# Designing a minibinder against a bacterial mycothiol-dependent maleylpyruvate isomerase metal-binding domain-containing protein

Target sequence: MRHTRREVVDRTVREFEQLERLVLRLRPADWRRRVPRPETKDPWTVKDALAHIVYWKEHSARVFRGDKRPPEMRGLDVNAGNAVIYGRWRNRRPADIVRWHRRVQQQVLLTLRERPDDWFSGKERGASWPGDFDGHSAWHRVRDIEAAISGTQKNKPPSGRLSKDSPKRSVDDGRR

Starting binder sequence: MVDKEEMRKVFEEGVEEAGMELFFFDPELFDKEVEKLYKEAEKNGLPPSEVVKAAIEKQKAAL

Backbone model:
Amino acid sequence: MRHTRREVVDRTVREFEQLERLVLRLRPADWRRRVPRPETKDPWTVKDALAHIVYWKEHSARVFRGDKRPPEMRGLDVNAGNAVIYGRWRNRRPADIVRWHRRVQQQVLLTLRERPDDWFSGKERGASWPGDFDGHSAWHRVRDIEAAISGTQKNKPPSGRLSKDSPKRSVDDGRR
Amino acid sequence: MVDKEEMRKVFEEGVEEAGMELFFFDPELFDKEVEKLYKEAEKNGLPPSEVVKAAIEKQKAAL
């Protein structure tokens, strides 16, 4: 037996909670921070990276229910599909993406509840990947978001005459 | 020499091994990818498994 429903649900909930904690830490300015992507010229921001994670998670739930891709996504490889996602969601507000992220989790949980028990045991080819709702690719996008916002905790940009009388670190001369 | 039916079988197996069935659950995409990889393997004299593995890893990394 490859998996159990409980194992997959517990992992899915844990991974959602980690993403939700990240989302709750995003300040208004964080949403506009750039997330570089070497495979595209699309100028992703943190908001675009979150929309990407949410889209592919929703896609997985859709496939498990037997639904086809939307017509605009059919026949597209990963990079082409990502460009369509970017174009479609780039003008949505952060609050709309956050609501979508939470709705997709409910779709995932309902989909997992409705699958027969042997779907989790890996008796059918392809049906054995329920833990990939958030996917390995979602985690490297989470890391990209975290990298994009990590500088906001270290300092405000020195705008000249801040109270800068603290001595320079002797060994940490690039930490700011 | 690799034929297209062999490439299709190798690609299907590679997709399953990589856990990419959900993404490639699209017949139009699947067929396009098989055709592209068949031509690449023929042009460069590469084994189907090598071409398939590299292509799937590139797609998975971008997902």
């Amino acid at each position: 037996m490859r998996h159990t429903r409980r194992e997959v649900v517990d992992r899915t909930v844990r991974e959602f909670e980690q993403l939700e904690r990240l989302v709750l830490r995003l300040r208004p300015a964080d949403w506009r921070r750039r997330v570089p992507r070497p495979e595209t010229k699309d100028p992703w921001t943190v908001k675009d990276a979150l929309a990407h994670i949410v889209y592919w998670k929703e896609h997985s739930a859709r496939v498990f229910r037997g639904d086809k891709r939307p017509p605009e996504m059919r026949g597209l490889d990963v990079n082409a599909g990502n460009a369509v996602i970017y174009g479609r969601w780039r003008n949505r507000r952060p609050a709309d993406i956050v609501r979508w992220h939470r709705r997709v989790q409910q779709q995932v949980l309902l989909t997992l509840r409705e699958r027969p028990d042997d779907w989790f045991s890996g008796k059918e080819r392809g049906a054995s990947w329920p833990g990939d709702f958030d996917g390995h690719s979602a985690w490297h996008r989470v890391r990209d978001i975290e990298a994009a916002i990590s500088g906001t905790q270290k300092n405000k940009p020195p705008s000249g005459r801040l109270s800068k009388d603290s001595p320079k670190r002797s060994v940490d001369d690039g930490r700011r | 020499m690799v034929d297209k039916e062999e490439m299709r079988k190798v690609f299907e197996e590679g997709v399953e091994e990589a856990g990419m069935e959900l993404f490639f659950f699209d017949p139009e995409l699947f067929d396009k990818e098989v055709e592209k990889l068949y031509k690449e393997a023929e042009k460069n004299g590469l084994p189907p498994s090598e071409v398939v593995k590299a292509a799937i890893e590139k797609q998975k990394a971008a997902l």

All structures and binding outcomes here are computed predictions, not experimental measurements.

## Step 1: K60E+A62V

In the binder's third helix, K60 has no steady partner, while A62 rests on target V78 and hydrogen-bonds through its backbone to target R37, N82 and R141. What does K60E+A62V do?

Result: The variant ranks lower and cannot be placed reliably on the target, so contacts offer no explanation. The starting binder remains the parent sequence.

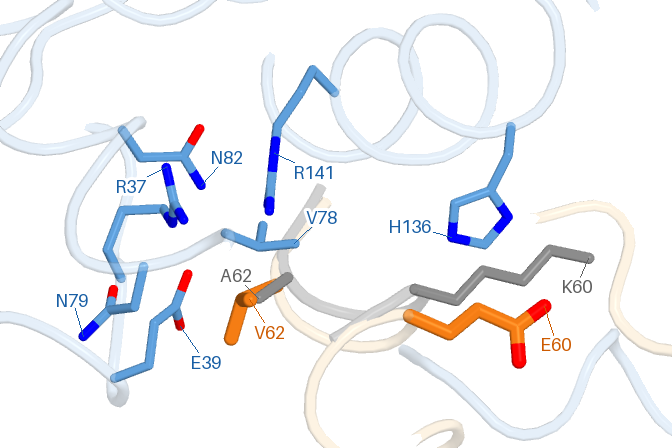
A62V and K60E near target R37, V78 and N82, with old side chains gray, new ones orange and target residues blue. Each close-up shows one of several predicted models, with close polar atoms joined by dashes; the text counts only contacts that most of the models share.

## Step 2: G19N+F23E

In the binder's loop, G19 grazes target D132. Binder F23 lies against target W56, D77 and V78, its backbone bonded to R69. How does G19N+F23E fare?

Result: It is a far poorer predicted binder, with no dependable pose. A charge may be costly beside tryptophan and valine, although losing the flexible glycine could also matter.

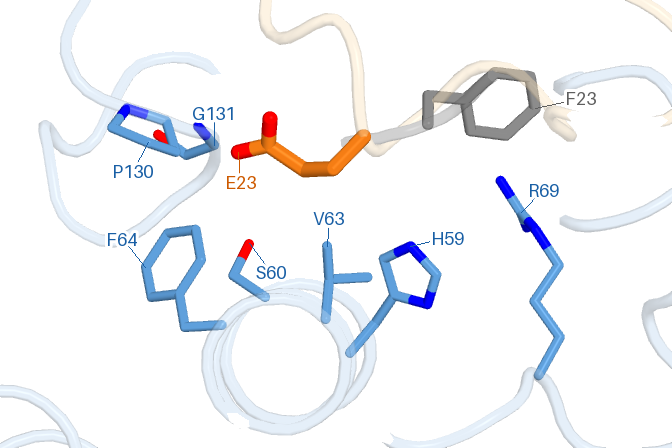
F23E with target H59, V63, F64 and R69.

## Step 3: L22I+F25E

Binder loop residue L22 touches target S60, V63 and F64 and makes a backbone hydrogen bond to H59. Binder F25 leans on target V63. What follows from L22I+F25E?

Result: The design ranks far higher and becomes the parent sequence. I22 keeps leucine's contacts, while E25 still touches target V63 and forms a salt bridge with R69, which loses its bridge to binder D26. The new charge pair may be better placed, or isoleucine may fit better; the step does not separate them.

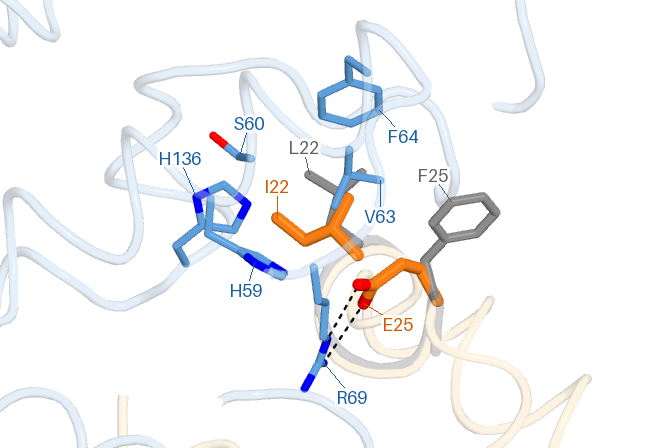
L22I and F25E beside target H59, V63, F64 and R69.

## Step 4: E21M+A62G

Binder loop residue E21 only brushes target R125, G126 and S128, and binder A62 contacts target V78, N79 and N82. What is the effect of E21M+A62G?

Result: The ranking is about unchanged, and the parent sequence stays. In a shifted pose, M21 reaches target V63 and the G62 backbone bonds to target H52 and N82. Binder I22 leaves target V63 and binder F23 leaves target W56, so gains and losses may cancel.

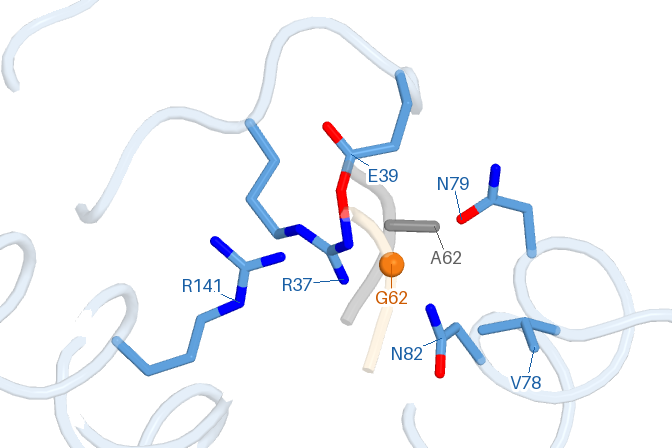
A62G near target V78, N79 and N82.

## Step 5: K60I+L63A

Binder K60 lacks a lasting contact. The terminal L63 sits on target V78, its backbone bonded to target H52 and R141. Where does K60I+L63A rank?

Result: It ranks lower. I60 meets target H136, the A63 backbone switches to target S137 and H140, and the pose moves. Binder I22 and F23 lose target V63 and W56 respectively, perhaps without enough compensation this time.

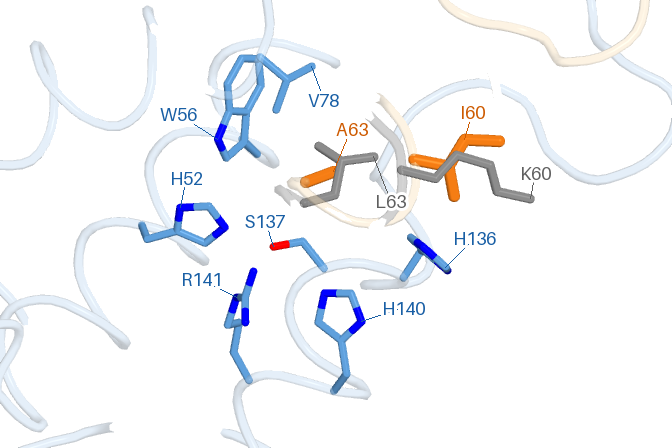
L63A and K60I among target W56, V78, H136 and H140.

## Step 6: L29T+E33S

In the binder's second helix, L29 lies along target G75, L76 and D77, and E33 sits near that same aspartate. What happens with L29T+E33S?

Result: This is a better predicted binder and the new parent sequence. T29 hydrogen-bonds to target R69 and the backbone of G75 and L76, while S33 scarcely reaches target D77. Both a hydroxyl suited to exposed backbone and relief of like-charge repulsion plausibly contribute.

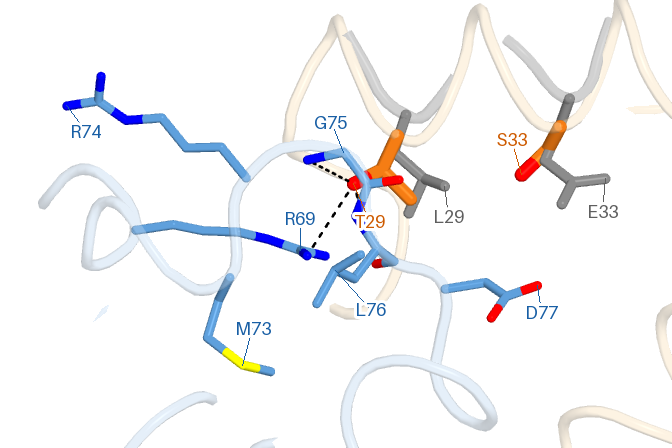
L29T and E33S beside target R69, G75, L76 and D77.

## Step 7: T29Y+L63E

Binder T29 holds those hydrogen bonds, and the L63 side chain nestles against target W56 and V78. How does T29Y+L63E compare?

Result: It is expected to be a much weaker binder, and no reliable pose emerges. Tyrosine may be too long for threonine's site, and glutamate may suit the nonpolar patch poorly.

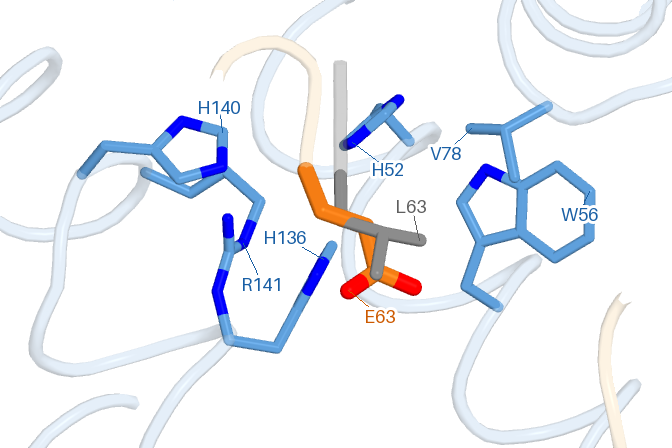
L63E laid onto the parent's pose, near target H52, W56 and V78.

## Step 8: Q59I+A62V

In the binder's third helix, Q59 hydrogen-bonds to target D77 and the backbone of V78 and N79. Binder A62 rests on the latter two. What does Q59I+A62V bring?

Result: The pair ranks lower. I59 touches only target V78, while V62 keeps alanine's contacts and adds target E39. Isoleucine cannot supply glutamine's side-chain hydrogen bonds, a likely cost.

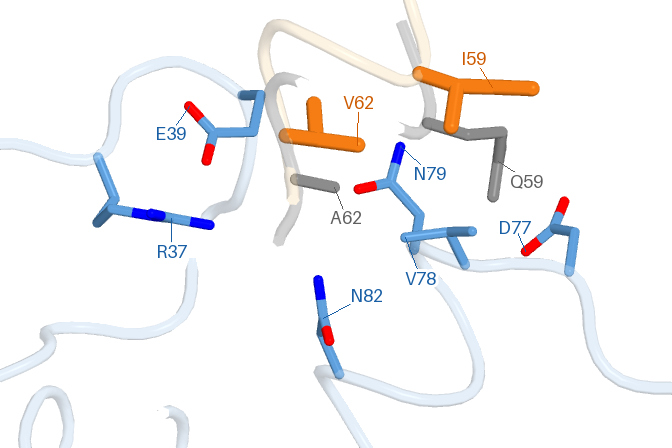
A62V and Q59I with target E39, D77, V78 and N79.

## Step 9: E25Q+Q59I

Binder E25 pairs with target R69, and binder Q59 bonds to target D77 through N79. What about E25Q+Q59I?

Result: A far poorer predicted binder emerges, without a trustworthy pose. Removing polar anchors in two places at once may be the cause.

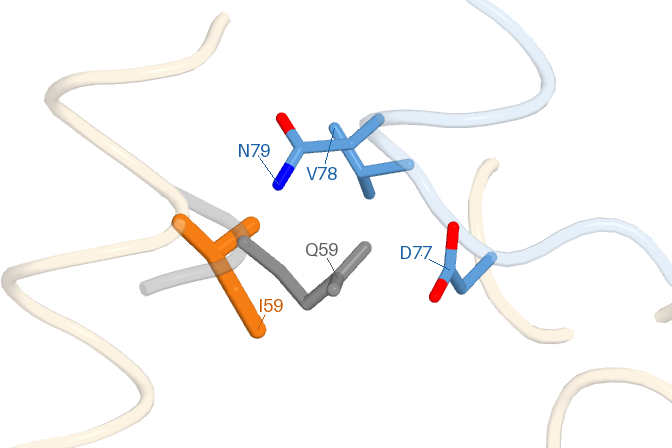
Q59I beside target D77, V78 and N79.

## Step 10: E25I+D26T

Beside the E25 salt bridge, binder D26 touches target R69 and bonds to the backbone of target G75. How does the loop respond to E25I+D26T?

Result: The variant ranks far lower, and its placement is uncertain. Both negative charges beside target R69 are gone, which probably leaves that arginine poorly matched.

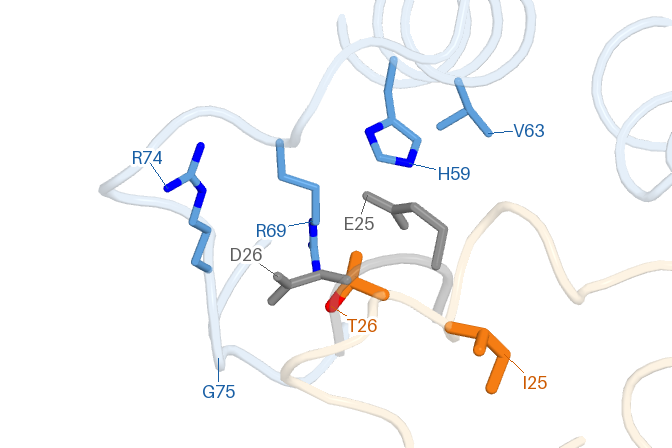
E25I and D26T near target V63, R69 and G75.

## Step 11: E16K+E25Q

E16, in the binder's first helix, skims target E124 and G126, while binder E25 contacts target V63 and R69. What comes of E16K+E25Q?

Result: It is expected to be a weaker binder. K16 finds no steady partner, and Q25 keeps target V63 but loses R69. Glutamine has nearly glutamate's shape, suggesting that charge matters here, though K16 may share the blame.

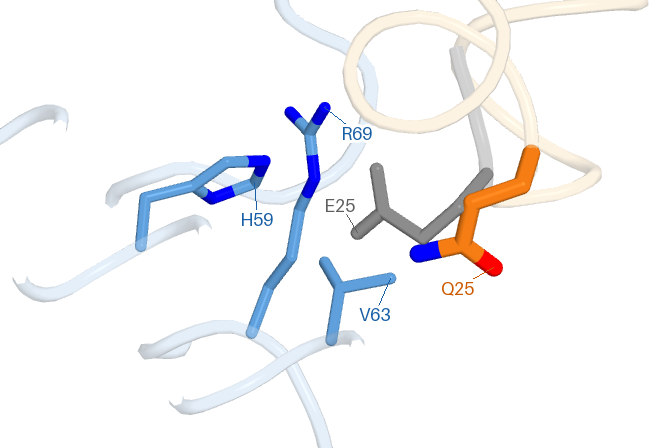
E25Q with target H59, V63 and R69.

## Step 12: F24K+K32Y

Binder F24, in the loop, touches target D77, and binder K32, in the second helix, touches target G75. Where does F24K+K32Y land?

Result: It ranks far lower. With no dependable pose, the contacts cannot say why.

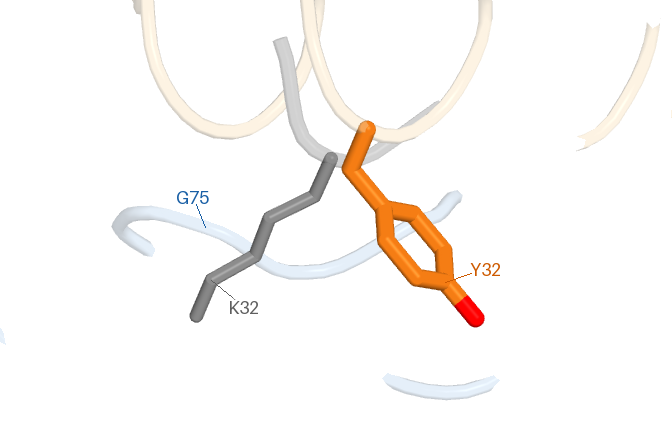
K32Y beside target G75.

## Step 13: T29Q+K39E

Binder T29 bonds to target R69, G75 and L76, while K39, further along the binder's helix, has no regular contact. What does T29Q+K39E change?

Result: The design is a poorer predicted binder. Q29 keeps the bonds to target R69 and L76 and reaches D77, but loses the G75 bond. E39 stays unengaged. Threonine's short reach seems to match this backbone better.

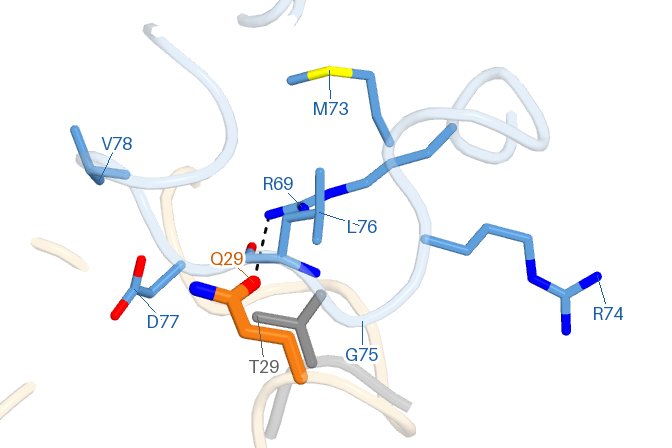
T29Q near target R69, G75, L76 and D77.

## Step 14: I22W+A62R

Binder I22 fits against target S60, V63 and F64, and binder A62 against target V78 and N79. How does I22W+A62R perform?

Result: It is expected to be a far weaker binder, with no settled placement. Either large side chain could crowd its site.

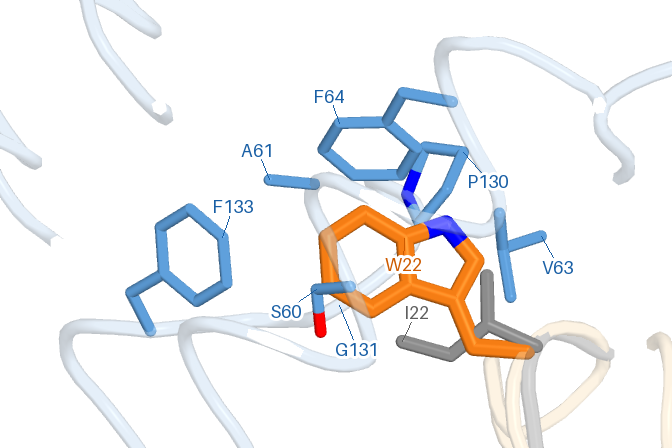
I22W overlaid on the parent's pose, by target S60, V63 and F64.

## Step 15: F23E+A62H

The ring of binder F23 now meets target W56, H59 and V78, and binder A62 also adjoins that valine. What results from F23E+A62H?

Result: The variant ranks far lower and lacks a reliable pose. Together with step 2, this suggests the ring matters, although F23E is never tested alone.

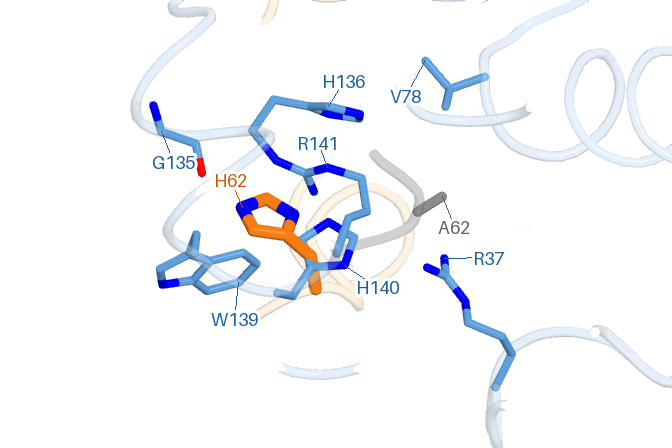
A62H superposed on the parent's pose, near target R37, V78 and R141.

## Step 16: A62I+L63A

Binder A62 and L63 both touch target V78, and the leucine also meets target W56. What does A62I+L63A do?

Result: Predicted binding is about the same, so the parent sequence stays. I62 contacts target E39, V78 and N79, while A63 makes only backbone bonds, to target H52 and H140. Added bulk at one position may offset its loss next door.

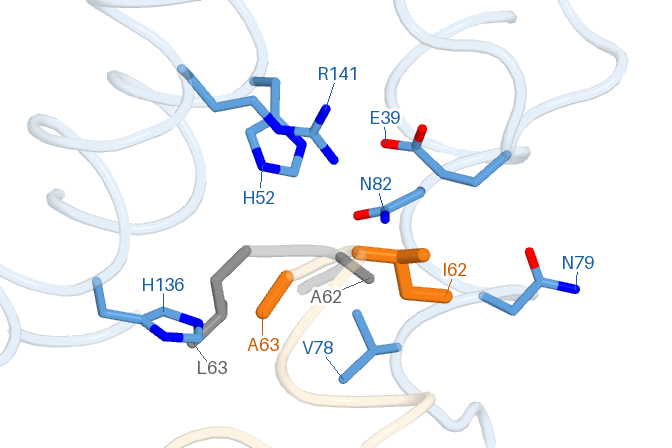
A62I and L63A among target E39, H52, V78 and N79.

## Step 17: E16D+A61M

Binder E16 lies at the fringe of target E124 and G126, and A61, in the binder's third helix, hardly reaches target R37, E39 and H140. How does E16D+A61M rank?

Result: It ranks about level and is not carried forward. D16 touches target R125 and the M61 backbone bonds to target R141, perhaps balancing a lost bond between binder G19 and target S128.

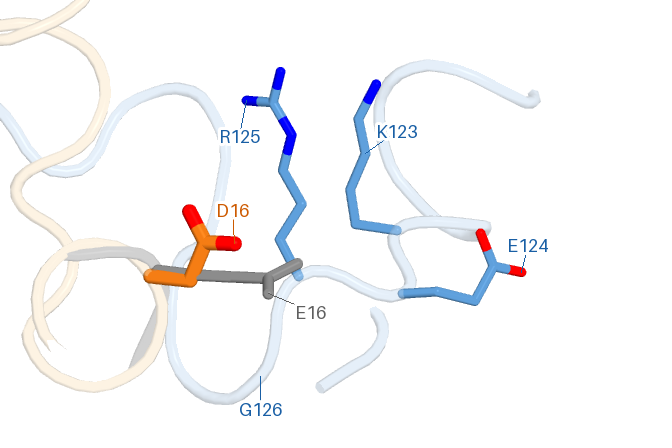
E16D near target E124, R125 and G126.

## What the target wants

The best design carries L22I+F25E+L29T+E33S and ranks far higher than the start, with a confidently predicted interface.

Final sequence: MVDKEEMRKVFEEGVEEAGMEIFFEDPETFDKSVEKLYKEAEKNGLPPSEVVKAAIEKQKAAL

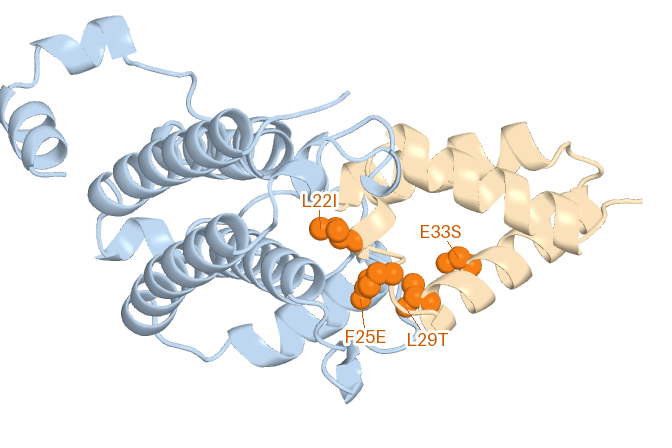
The final complex, with the target pale blue, the binder pale orange and changed side chains as orange spheres.

The predictions favor a binder loop combining nonpolar and acidic side chains: isoleucine at 22 against target V63 and F64, phenylalanine at 23 against target W56 and V78, and acids at 25 and 26 beside target R69. In the helices, they favor threonine at 29 and glutamine at 59 to hydrogen-bond along target G75 through N79, and a small neutral residue at 33 near target D77. Binder positions 62 and 63 add backbone bonds and nonpolar contact, and tolerate some redistribution of bulk.

The predictions disfavor designs that remove the charge at 25, put glutamate at 23 or 63, lengthen 29, make 59 nonpolar, or place tryptophan at 22 or a large polar residue at 62. Because every replacement is tested in a pair, these single-position preferences remain inferences.